# Fitting an antibody to the loops of a Paragonimus UPF0506 protein

A surface built mostly of loops, with aromatic rings, arginines and exposed backbone close together, posed a mixed chemical problem: how to cover the greasy parts without stranding the polar ones. The target was a UPF0506 domain-containing protein from Paragonimus, and the binder was an antibody Fv. All structures and binding effects described here were predicted, and none was measured.

Target sequence: MMTGCVIFWSVLLLLTVKEARADDCKEVGEICDGTVFNRCCGELRCQRTFTSRGTCRQCIANGYLCGTDSHCCSKNCYFFQCRS

Starting binder: VH: DVQLQESGPSLVKPSQTLSLTCSVTGDSVTSNVWSWIRKFPGNRLEYMGYVIDEENTDYNPSLKSRISITRDTSKNQYYLDLNSVTTEDTATYYCANGQLDYWGQGTLVTVSA VL: DIVLTQSPATLSVTPGNSVSLSCRASQSIGNDLHWYQQKSHESPRLLIKYTSTRASGIPSRFRGRGRGTRFRLSINSVETEDFGMYFCQQNIKFHATFGGGTKLEIK

Here is the predicted structure of the unmutated complex.
Amino acid sequence: MMTGCVIFWSVLLLLTVKEARADDCKEVGEICDGTVFNRCCGELRCQRTFTSRGTCRQCIANGYLCGTDSHCCSKNCYFFQCRS
Amino acid sequence: DVQLQESGPSLVKPSQTLSLTCSVTGDSVTSNVWSWIRKFPGNRLEYMGYVIDEENTDYNPSLKSRISITRDTSKNQYYLDLNSVTTEDTATYYCANGQLDYWGQGTLVTVSA
Amino acid sequence: DIVLTQSPATLSVTPGNSVSLSCRASQSIGNDLHWYQQKSHESPRLLIKYTSTRASGIPSRFRGRGRGTRFRLSINSVETEDFGMYFCQQNIKFHATFGGGTKLEIK
Repeated sequence: MMTGCVIFWSVLLLLTVKEARADDCKEVGEICDGTVFNRCCGELRCQRTFTSRGTCRQCIANGYLCGTDSHCCSKNCYFFQCRS
Repeated sequence: DVQLQESGPSLVKPSQTLSLTCSVTGDSVTSNVWSWIRKFPGNRLEYMGYVIDEENTDYNPSLKSRISITRDTSKNQYYLDLNSVTTEDTATYYCANGQLDYWGQGTLVTVSA
Repeated sequence: DIVLTQSPATLSVTPGNSVSLSCRASQSIGNDLHWYQQKSHESPRLLIKYTSTRASGIPSRFRGRGRGTRFRLSINSVETEDFGMYFCQQNIKFHATFGGGTKLEIK
């Protein structure tokens, strides 16, 4: 499995960026905006729409922006929105 | 009122990296999902991947070993990098949003020695 | 991957007549089937989303129907501006795939 090589290069860049801003990550309920400057801590996800800043959550509620199923509370990311 | 415009080279040599820029006007690059799609000679369309932000990107599995899609919020742009191109990568490249209802005009990239 | 098969590859029609284009999915995609038009030297234009919902500004002569694995786009009373390529597209699971297209041309 070569997912490690791709993840390693991406993780190396992300780790460099994360280390530079690890002190500034946002906790549950704090404001995030989908940029690295307002990144949620750890496994938290920025619950936001296309047009507004959001808040960091453990999982993303229905109607909010997602990239993958596992980010949604519903475990269903459909066309970049969490859905039942 | 959202407008997307592709830019970059029209000719790339085999084994090199194809690098394209999509300039976004009328909206912030942080406020949408941004995609790359290509159309081969013969009218076949292929979805290449998307970027939402630095933590949320994904790619067509057929390209995953050699594609990168990134954004620059200060320039309001997003980018395609496709490594190790061959003549089979000759296509018209489109930037588009994630819902695929806003498209750029497309740019033809020819991969030739 | 979910394969979308469009038929016919080419459809010749006299303006004023009606046509129907077919798209078949290799597995069920519910209603997650969208239709695009692409004329020469233009970018794709969204016509129909979610099987039957017309996109903003699309004339009512364009109608979509279907379910599961079988979908159709109907164009009632074809106009001269309707000639070009038509593609179906699905996104029920990442990643999107497109049909091979139907060329609508003047008879």

Residues were numbered sequentially along each chain, without an antibody numbering scheme. Each round was compared with the parent, the best design up to that point.

## The aromatic patch and neighboring CDR-H2

In round 1, the heavy V33W + light Y50I + light N91G variant was predicted to lose affinity. In the parent, heavy V33 of CDR-H1 lay against target F50 and F80, light N91 of CDR-L3 met target F79, and light Y50 of CDR-L2 grazed target Y78 and F79. Tryptophan may have crowded the rings, but the variant gave no reliable pose to inspect.

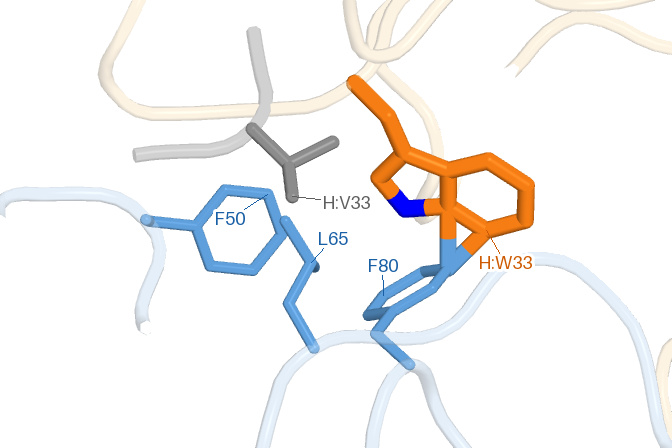
Heavy V33W beside target F50, L65 and F80, with the old side chain gray, the new one orange and target residues blue. Dashes in these pictures mark polar contacts in a single prediction; the discussion ignores those that don't recur across predictions.

Round 2 introduced heavy V33I + heavy Q99M + light Y50S + light N91I, with essentially no change in predicted binding. Heavy Q99 of CDR-H3 had rested on target F79. Greasier side chains around the rings brought no net benefit in this combination, and their placement was uncertain.

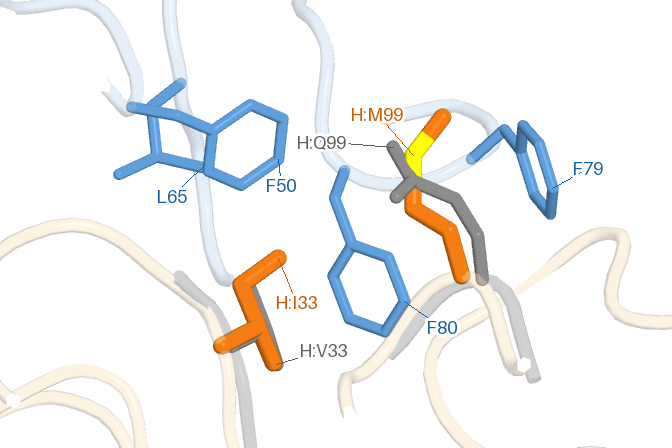
Heavy V33I and Q99M near target F50, L65, F79 and F80.

For the heavy E55D variant of round 3, the interface was predicted to bind about as before. This CDR-H2 glutamate had lain against target R39. Aspartate kept the charge on a shorter arm, though the model could not settle where it went.

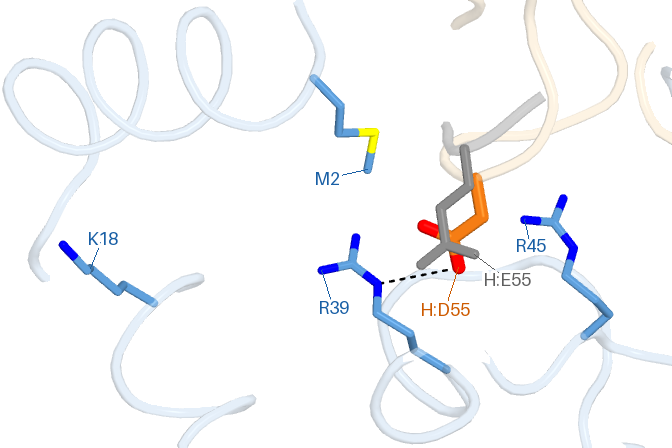
Heavy E55D with target R39 and R45.

In round 4, the heavy I52L variant gained predicted affinity and became the parent. Isoleucine at this CDR-H2 position had touched target L65, whereas leucine reached both L65 and C66. Moving the branch one carbon outward probably gave a closer hydrophobic fit at the same size.

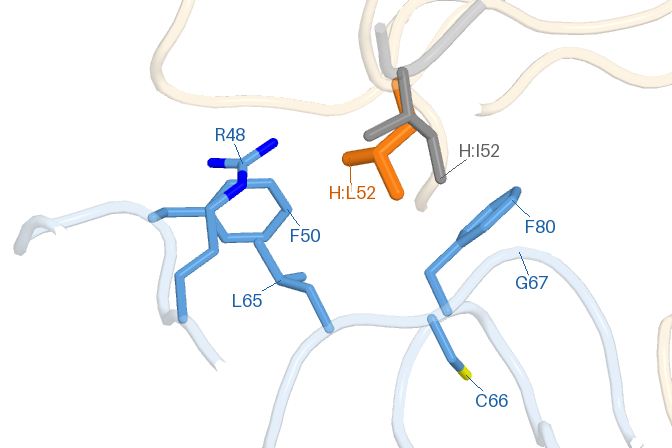
Heavy I52L among target L65, C66 and G67.

Round 5 combined heavy V33F + light Y50V + light N91I, and computed binding declined sharply. No dependable pose emerged. As in round 1, a large ring had replaced the valine facing target F50 and F80, whereas the isoleucine combination had been tolerated. This suggested limited room, although the light-chain mutations could also have been responsible.

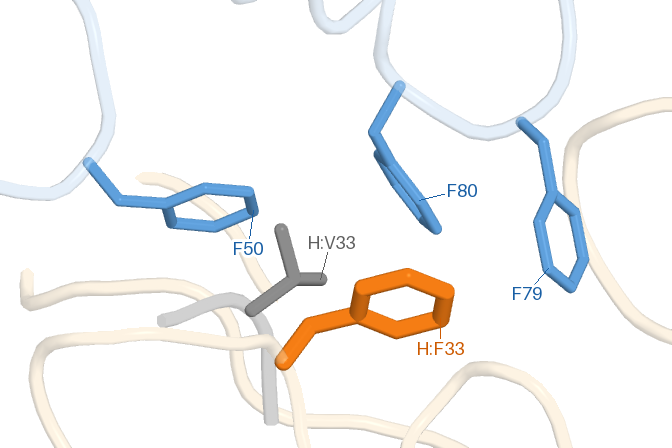
Heavy V33F near target F50, F79 and F80.

## The CDR3 loops and their surroundings

For heavy Q99R + light N91S + light A96F, in round 6, the interface was predicted to bind far better, and all three mutations were carried forward. Heavy Q99 had simply touched target F79. Arginine lay along target F50, F79 and Q81 and hydrogen-bonded to Q81 and the F79 backbone, using both its long stem and its polar tip. Light S91 stayed against F79, while light F96 covered F79 and F80, where alanine had made no lasting contact.

Nearby, light H34 joined in on target F79, light D32 paired with target R83, and heavy N32 replaced heavy V33 against target F50. Heavy D53 let go of target G34 and R48. Fuller enclosure of the target's rings plausibly explained the gain, which belonged to the set as a whole.

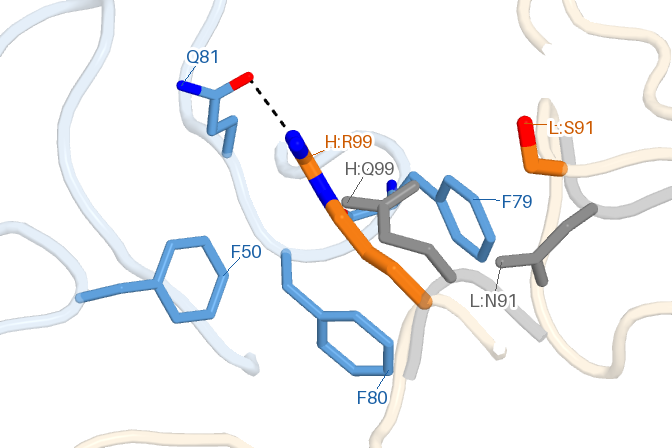
Heavy Q99R and light N91S around target F50, F79, F80 and Q81.

In round 7, the heavy L52F + heavy G98S + light S91T + light F96Y variant was predicted to lose affinity. Heavy F52 added contact with target R48, and heavy S98 pressed on target F80, which glycine had only brushed. Light T91 and Y96 kept their predecessors' partners, but light H34 came away from target F79. Four enlarged side chains may have disturbed an already snug fit.

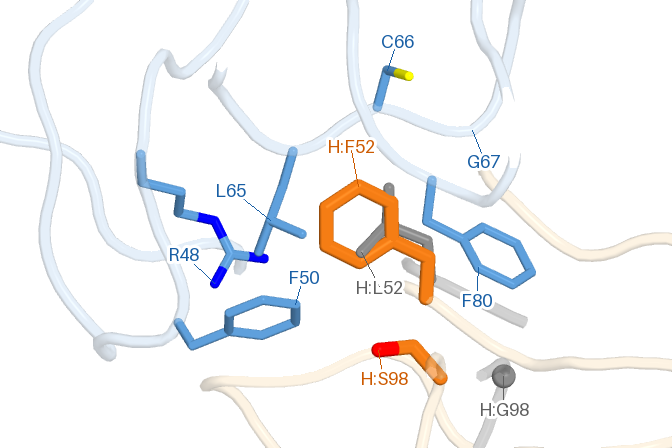
Heavy L52F and G98S near target R48, L65, C66 and F80.

Round 8 brought heavy S31Y + heavy Y50W + heavy L52P + heavy G98F, and a steep predicted decline with no trustworthy pose. Heavy S31 and G98, small residues at the target's surface, both became bulky. Tryptophan removed the heavy Y50 hydroxyl, a likely source of its hydrogen bond to the target G67 backbone, and proline constrained the loop beside target L65 and C66. Any of these could have hurt.

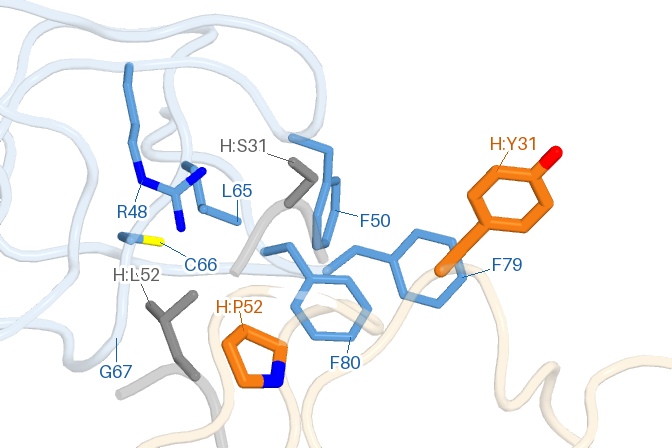
Heavy L52P and S31Y near target R48, F50, L65 and C66.

For round 9's heavy L52Y + heavy R99K + light Y50D variant, the modelled interface bound worse. Lysine kept arginine's packing and its hydrogen bond to target Q81 but missed the F79 backbone, perhaps because its tip offered less reach for hydrogen bonding. Heavy Y52 extended to target G67, while light D50 gave up tyrosine's faint contact with target F79 and R83.

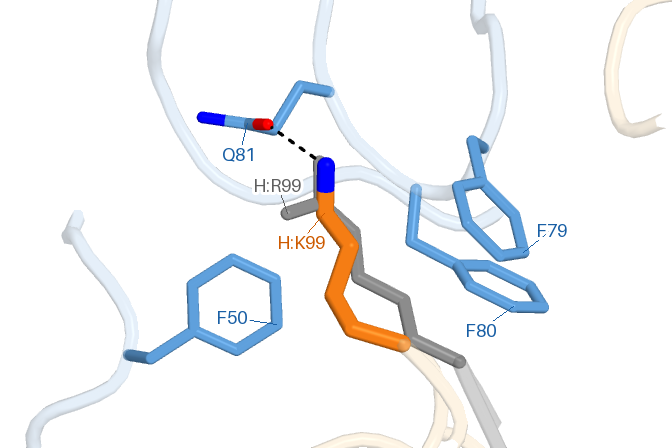
Heavy R99K beside target F50, F79 and Q81.

In round 10, the light F96S variant lost much of its predicted affinity. Phenylalanine had covered target F79 and F80, but serine scarcely reached F79. This single mutation showed how much the parent relied on that side chain, probably to bury the two target rings.

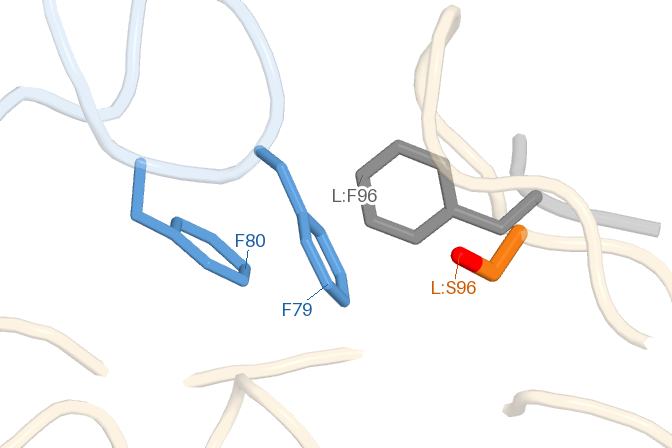
Light F96S facing target F79 and F80.

Round 11 made the mutations heavy N32L + light Y50W + light I92W + light F96Y, and predicted binding fell heavily. Heavy L32 spread from target F50 to R48 and L65, light W50 settled on target F79, and light W92 and Y96 retained the earlier aromatic partners. Target R48 lost its backbone hydrogen bond with heavy T30 but gained a salt bridge to heavy D53. These contacts did not account for so large a loss.

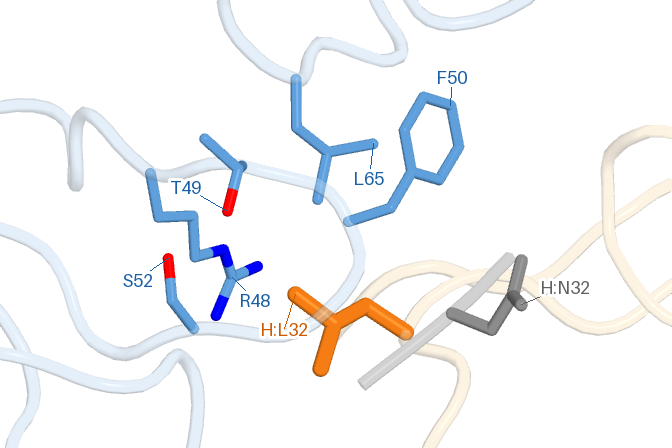
Heavy N32L among target R48, F50 and L65.

## The polar rim

For heavy E54D + heavy E55D + heavy N56F + light I92L, in round 12, the interface was predicted to bind better, and this variant became the parent. Heavy E54 had only skimmed target V36. Aspartate nestled against T35 and V36 and hydrogen-bonded to the V36 backbone, while its own backbone bonded to that of target G34. Heavy D55 formed a salt bridge with target R39, where glutamate no longer had a steady partner. Heavy F56 traded asparagine's hydrogen bond to target T68 for packing across G67, T68 and H71, and light L92 remained on target Y78.

Heavy D53 also engaged target G34 and R45, and heavy L52 gained a backbone hydrogen bond with target R48, although heavy R99 lost its bond to target Q81. The shorter acids seemed to let CDR-H2 sit closer. E55D had been neutral alone in round 3, so any contribution from it probably depended on its new setting.

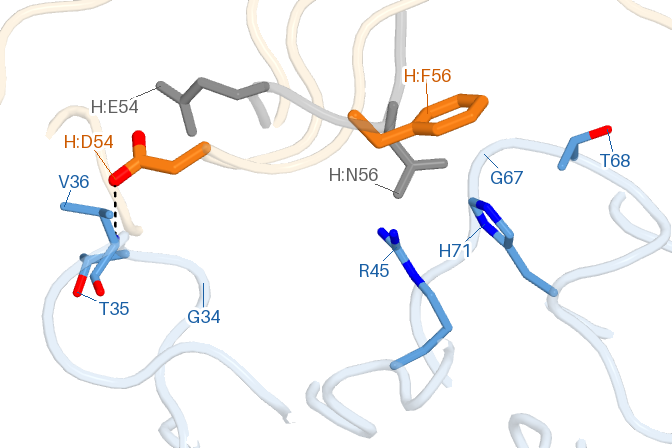
Heavy N56F and E54D near target G34, T35, V36, G67, T68 and H71.

In round 13, the light F94K variant kept about the same predicted affinity and was not adopted. The CDR-L3 phenylalanine had no steady partner, while lysine hydrogen-bonded to target T68 and the G67 backbone. However, neighboring light K93 lost its salt bridge to target D69, so the polar gains and losses may have cancelled.

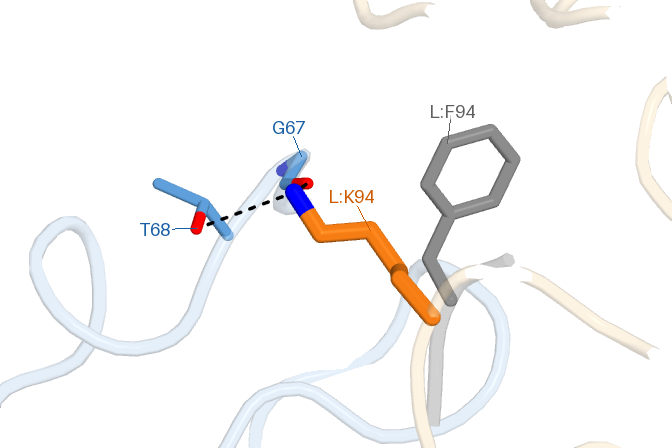
Light F94K beside target G67 and T68.

## CDR-H2 and its supporting contacts

Round 14 introduced heavy T30F + heavy Y50G + heavy D53W + light S91T, with a large decline in computed binding and an unresolved pose. Glycine removed the ring that had lain on target F80, and tryptophan removed the charge paired with target R45. Heavy T30, which bonded to target R48, and light S91, beside target F79, both grew. The damage could not be assigned to any one site.

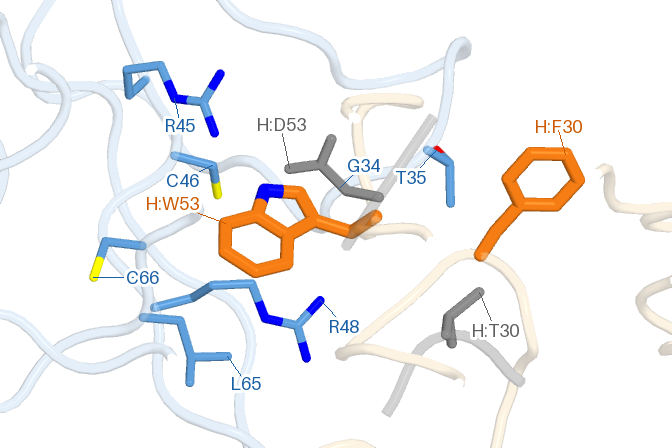
Heavy D53W and T30F near target G34, R45 and R48.

For round 15's heavy L52M + heavy F56L + heavy R99G + light F96L variant, the interface was expected to bind far worse. Heavy G99 lost arginine's packing and its bond to the target F79 backbone, light L96 no longer reached target F80, and heavy L56 only brushed the surface that phenylalanine had covered. Heavy M52 added target G67 but lost the bond to R48. Heavy D53 switched from target R45 to R48, and heavy D54 left G34 and T35. New contacts from heavy T30 and S31 apparently could not offset the thinner coverage.

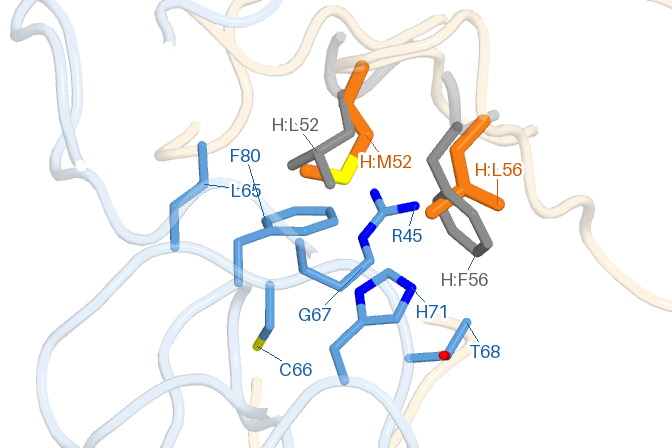
Heavy L52M and F56L near target L65, C66, G67, T68 and H71.

In round 16, the heavy Y50M variant suffered a large loss of predicted affinity. Tyrosine had packed on target F80 while hydrogen-bonding to the G67 backbone. Methionine offered neither ring nor hydroxyl, a likely explanation, though no convincing pose was available to confirm it.

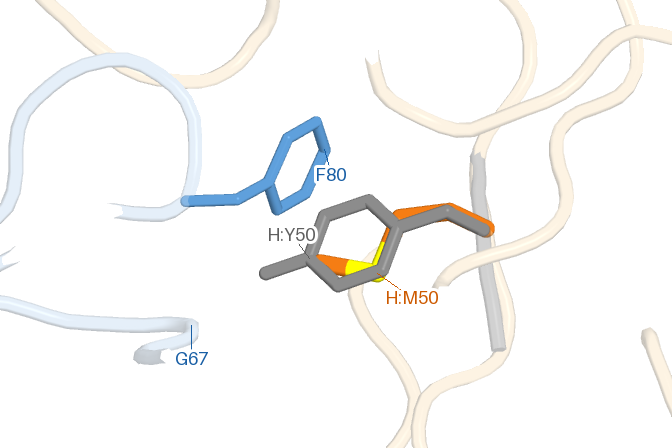
Heavy Y50M, overlaid on the parent's pose, beside target G67 and F80.

Round 17 combined heavy S31K + heavy L52D + heavy D54Y + light S91G, and predicted binding dropped sharply. The pose was uncertain. In the parent's geometry, heavy D52 would have put a charge against hydrophobic target L65 and C66, and heavy Y54 a bulky ring in the close fit along G34 to V36. Heavy K31 added charge near target F50, and light G91 removed a side chain from target F79.

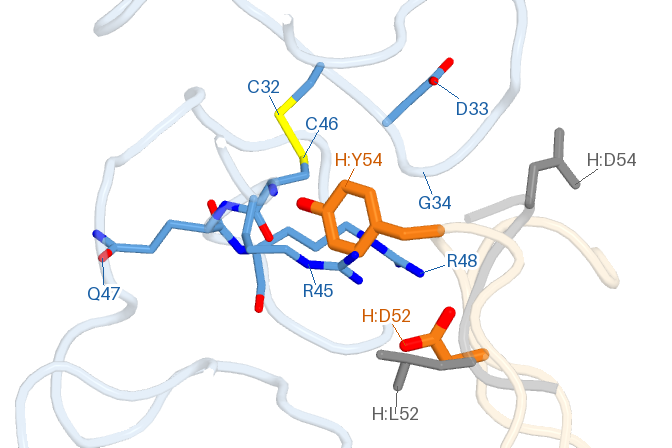
Heavy L52D and D54Y, overlaid on the parent's pose, near target G34, R45 and R48.

For heavy D54E + heavy R99Q + light S91D + light L92G, in round 18, the interface was predicted to bind far worse, again without a secure pose. The heavy mutations restored the starting residues opposite target V36 and F79, probably sacrificing hydrogen bonds to their backbones. The light mutations put an acid beside target F79 and withdrew the leucine from target Y78.

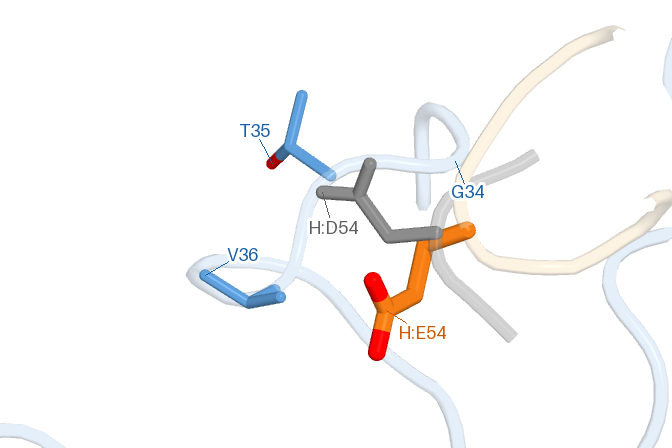
Heavy D54E near target G34, T35 and V36.

## The assembled interface

The best design was that of round 12, carrying heavy I52L + E54D + E55D + N56F + Q99R and light N91S + I92L + A96F. It was predicted to bind far better than the start, with a confidently modelled interface.

Final binder: VH: DVQLQESGPSLVKPSQTLSLTCSVTGDSVTSNVWSWIRKFPGNRLEYMGYVLDDDFTDYNPSLKSRISITRDTSKNQYYLDLNSVTTEDTATYYCANGRLDYWGQGTLVTVSA VL: DIVLTQSPATLSVTPGNSVSLSCRASQSIGNDLHWYQQKSHESPRLLIKYTSTRASGIPSRFRGRGRGTRFRLSINSVETEDFGMYFCQQSLKFHFTFGGGTKLEIK

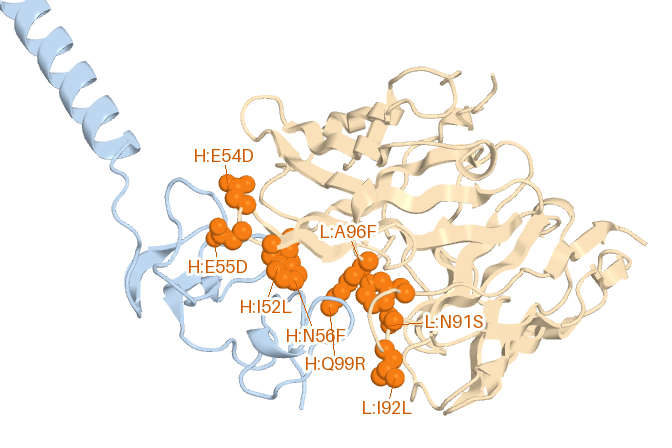
The final complex, with the target pale blue, the binder pale orange and side chains that differ from the start shown as orange spheres.

The predictions favored close enclosure of target F79 and F80, with hydrogen bonds to the adjacent backbone. Single mutations gave the clearest support to phenylalanine at light 96, tyrosine at heavy 50 and leucine at heavy 52, the last against target L65 and C66. Combined mutations supported arginine at heavy 99, serine at light 91 and a compact hydrophobic residue at heavy 33.

At the rim, the favored design placed short acids at heavy 53 to 55, facing target R45, the G34 to V36 backbone and R39, with a ring at heavy 56 over target G67, T68 and H71. Light L92 covered target Y78, and light D32 and K93 paired with target R83 and D69.

The predictions argued against stripping the rings from heavy 50 or light 96. Less certainly, they disfavored large aromatics at heavy 33 or 52, smaller replacements for heavy R99, and acids against the hydrophobic patches. Additional contacts alone did not ensure better predicted binding.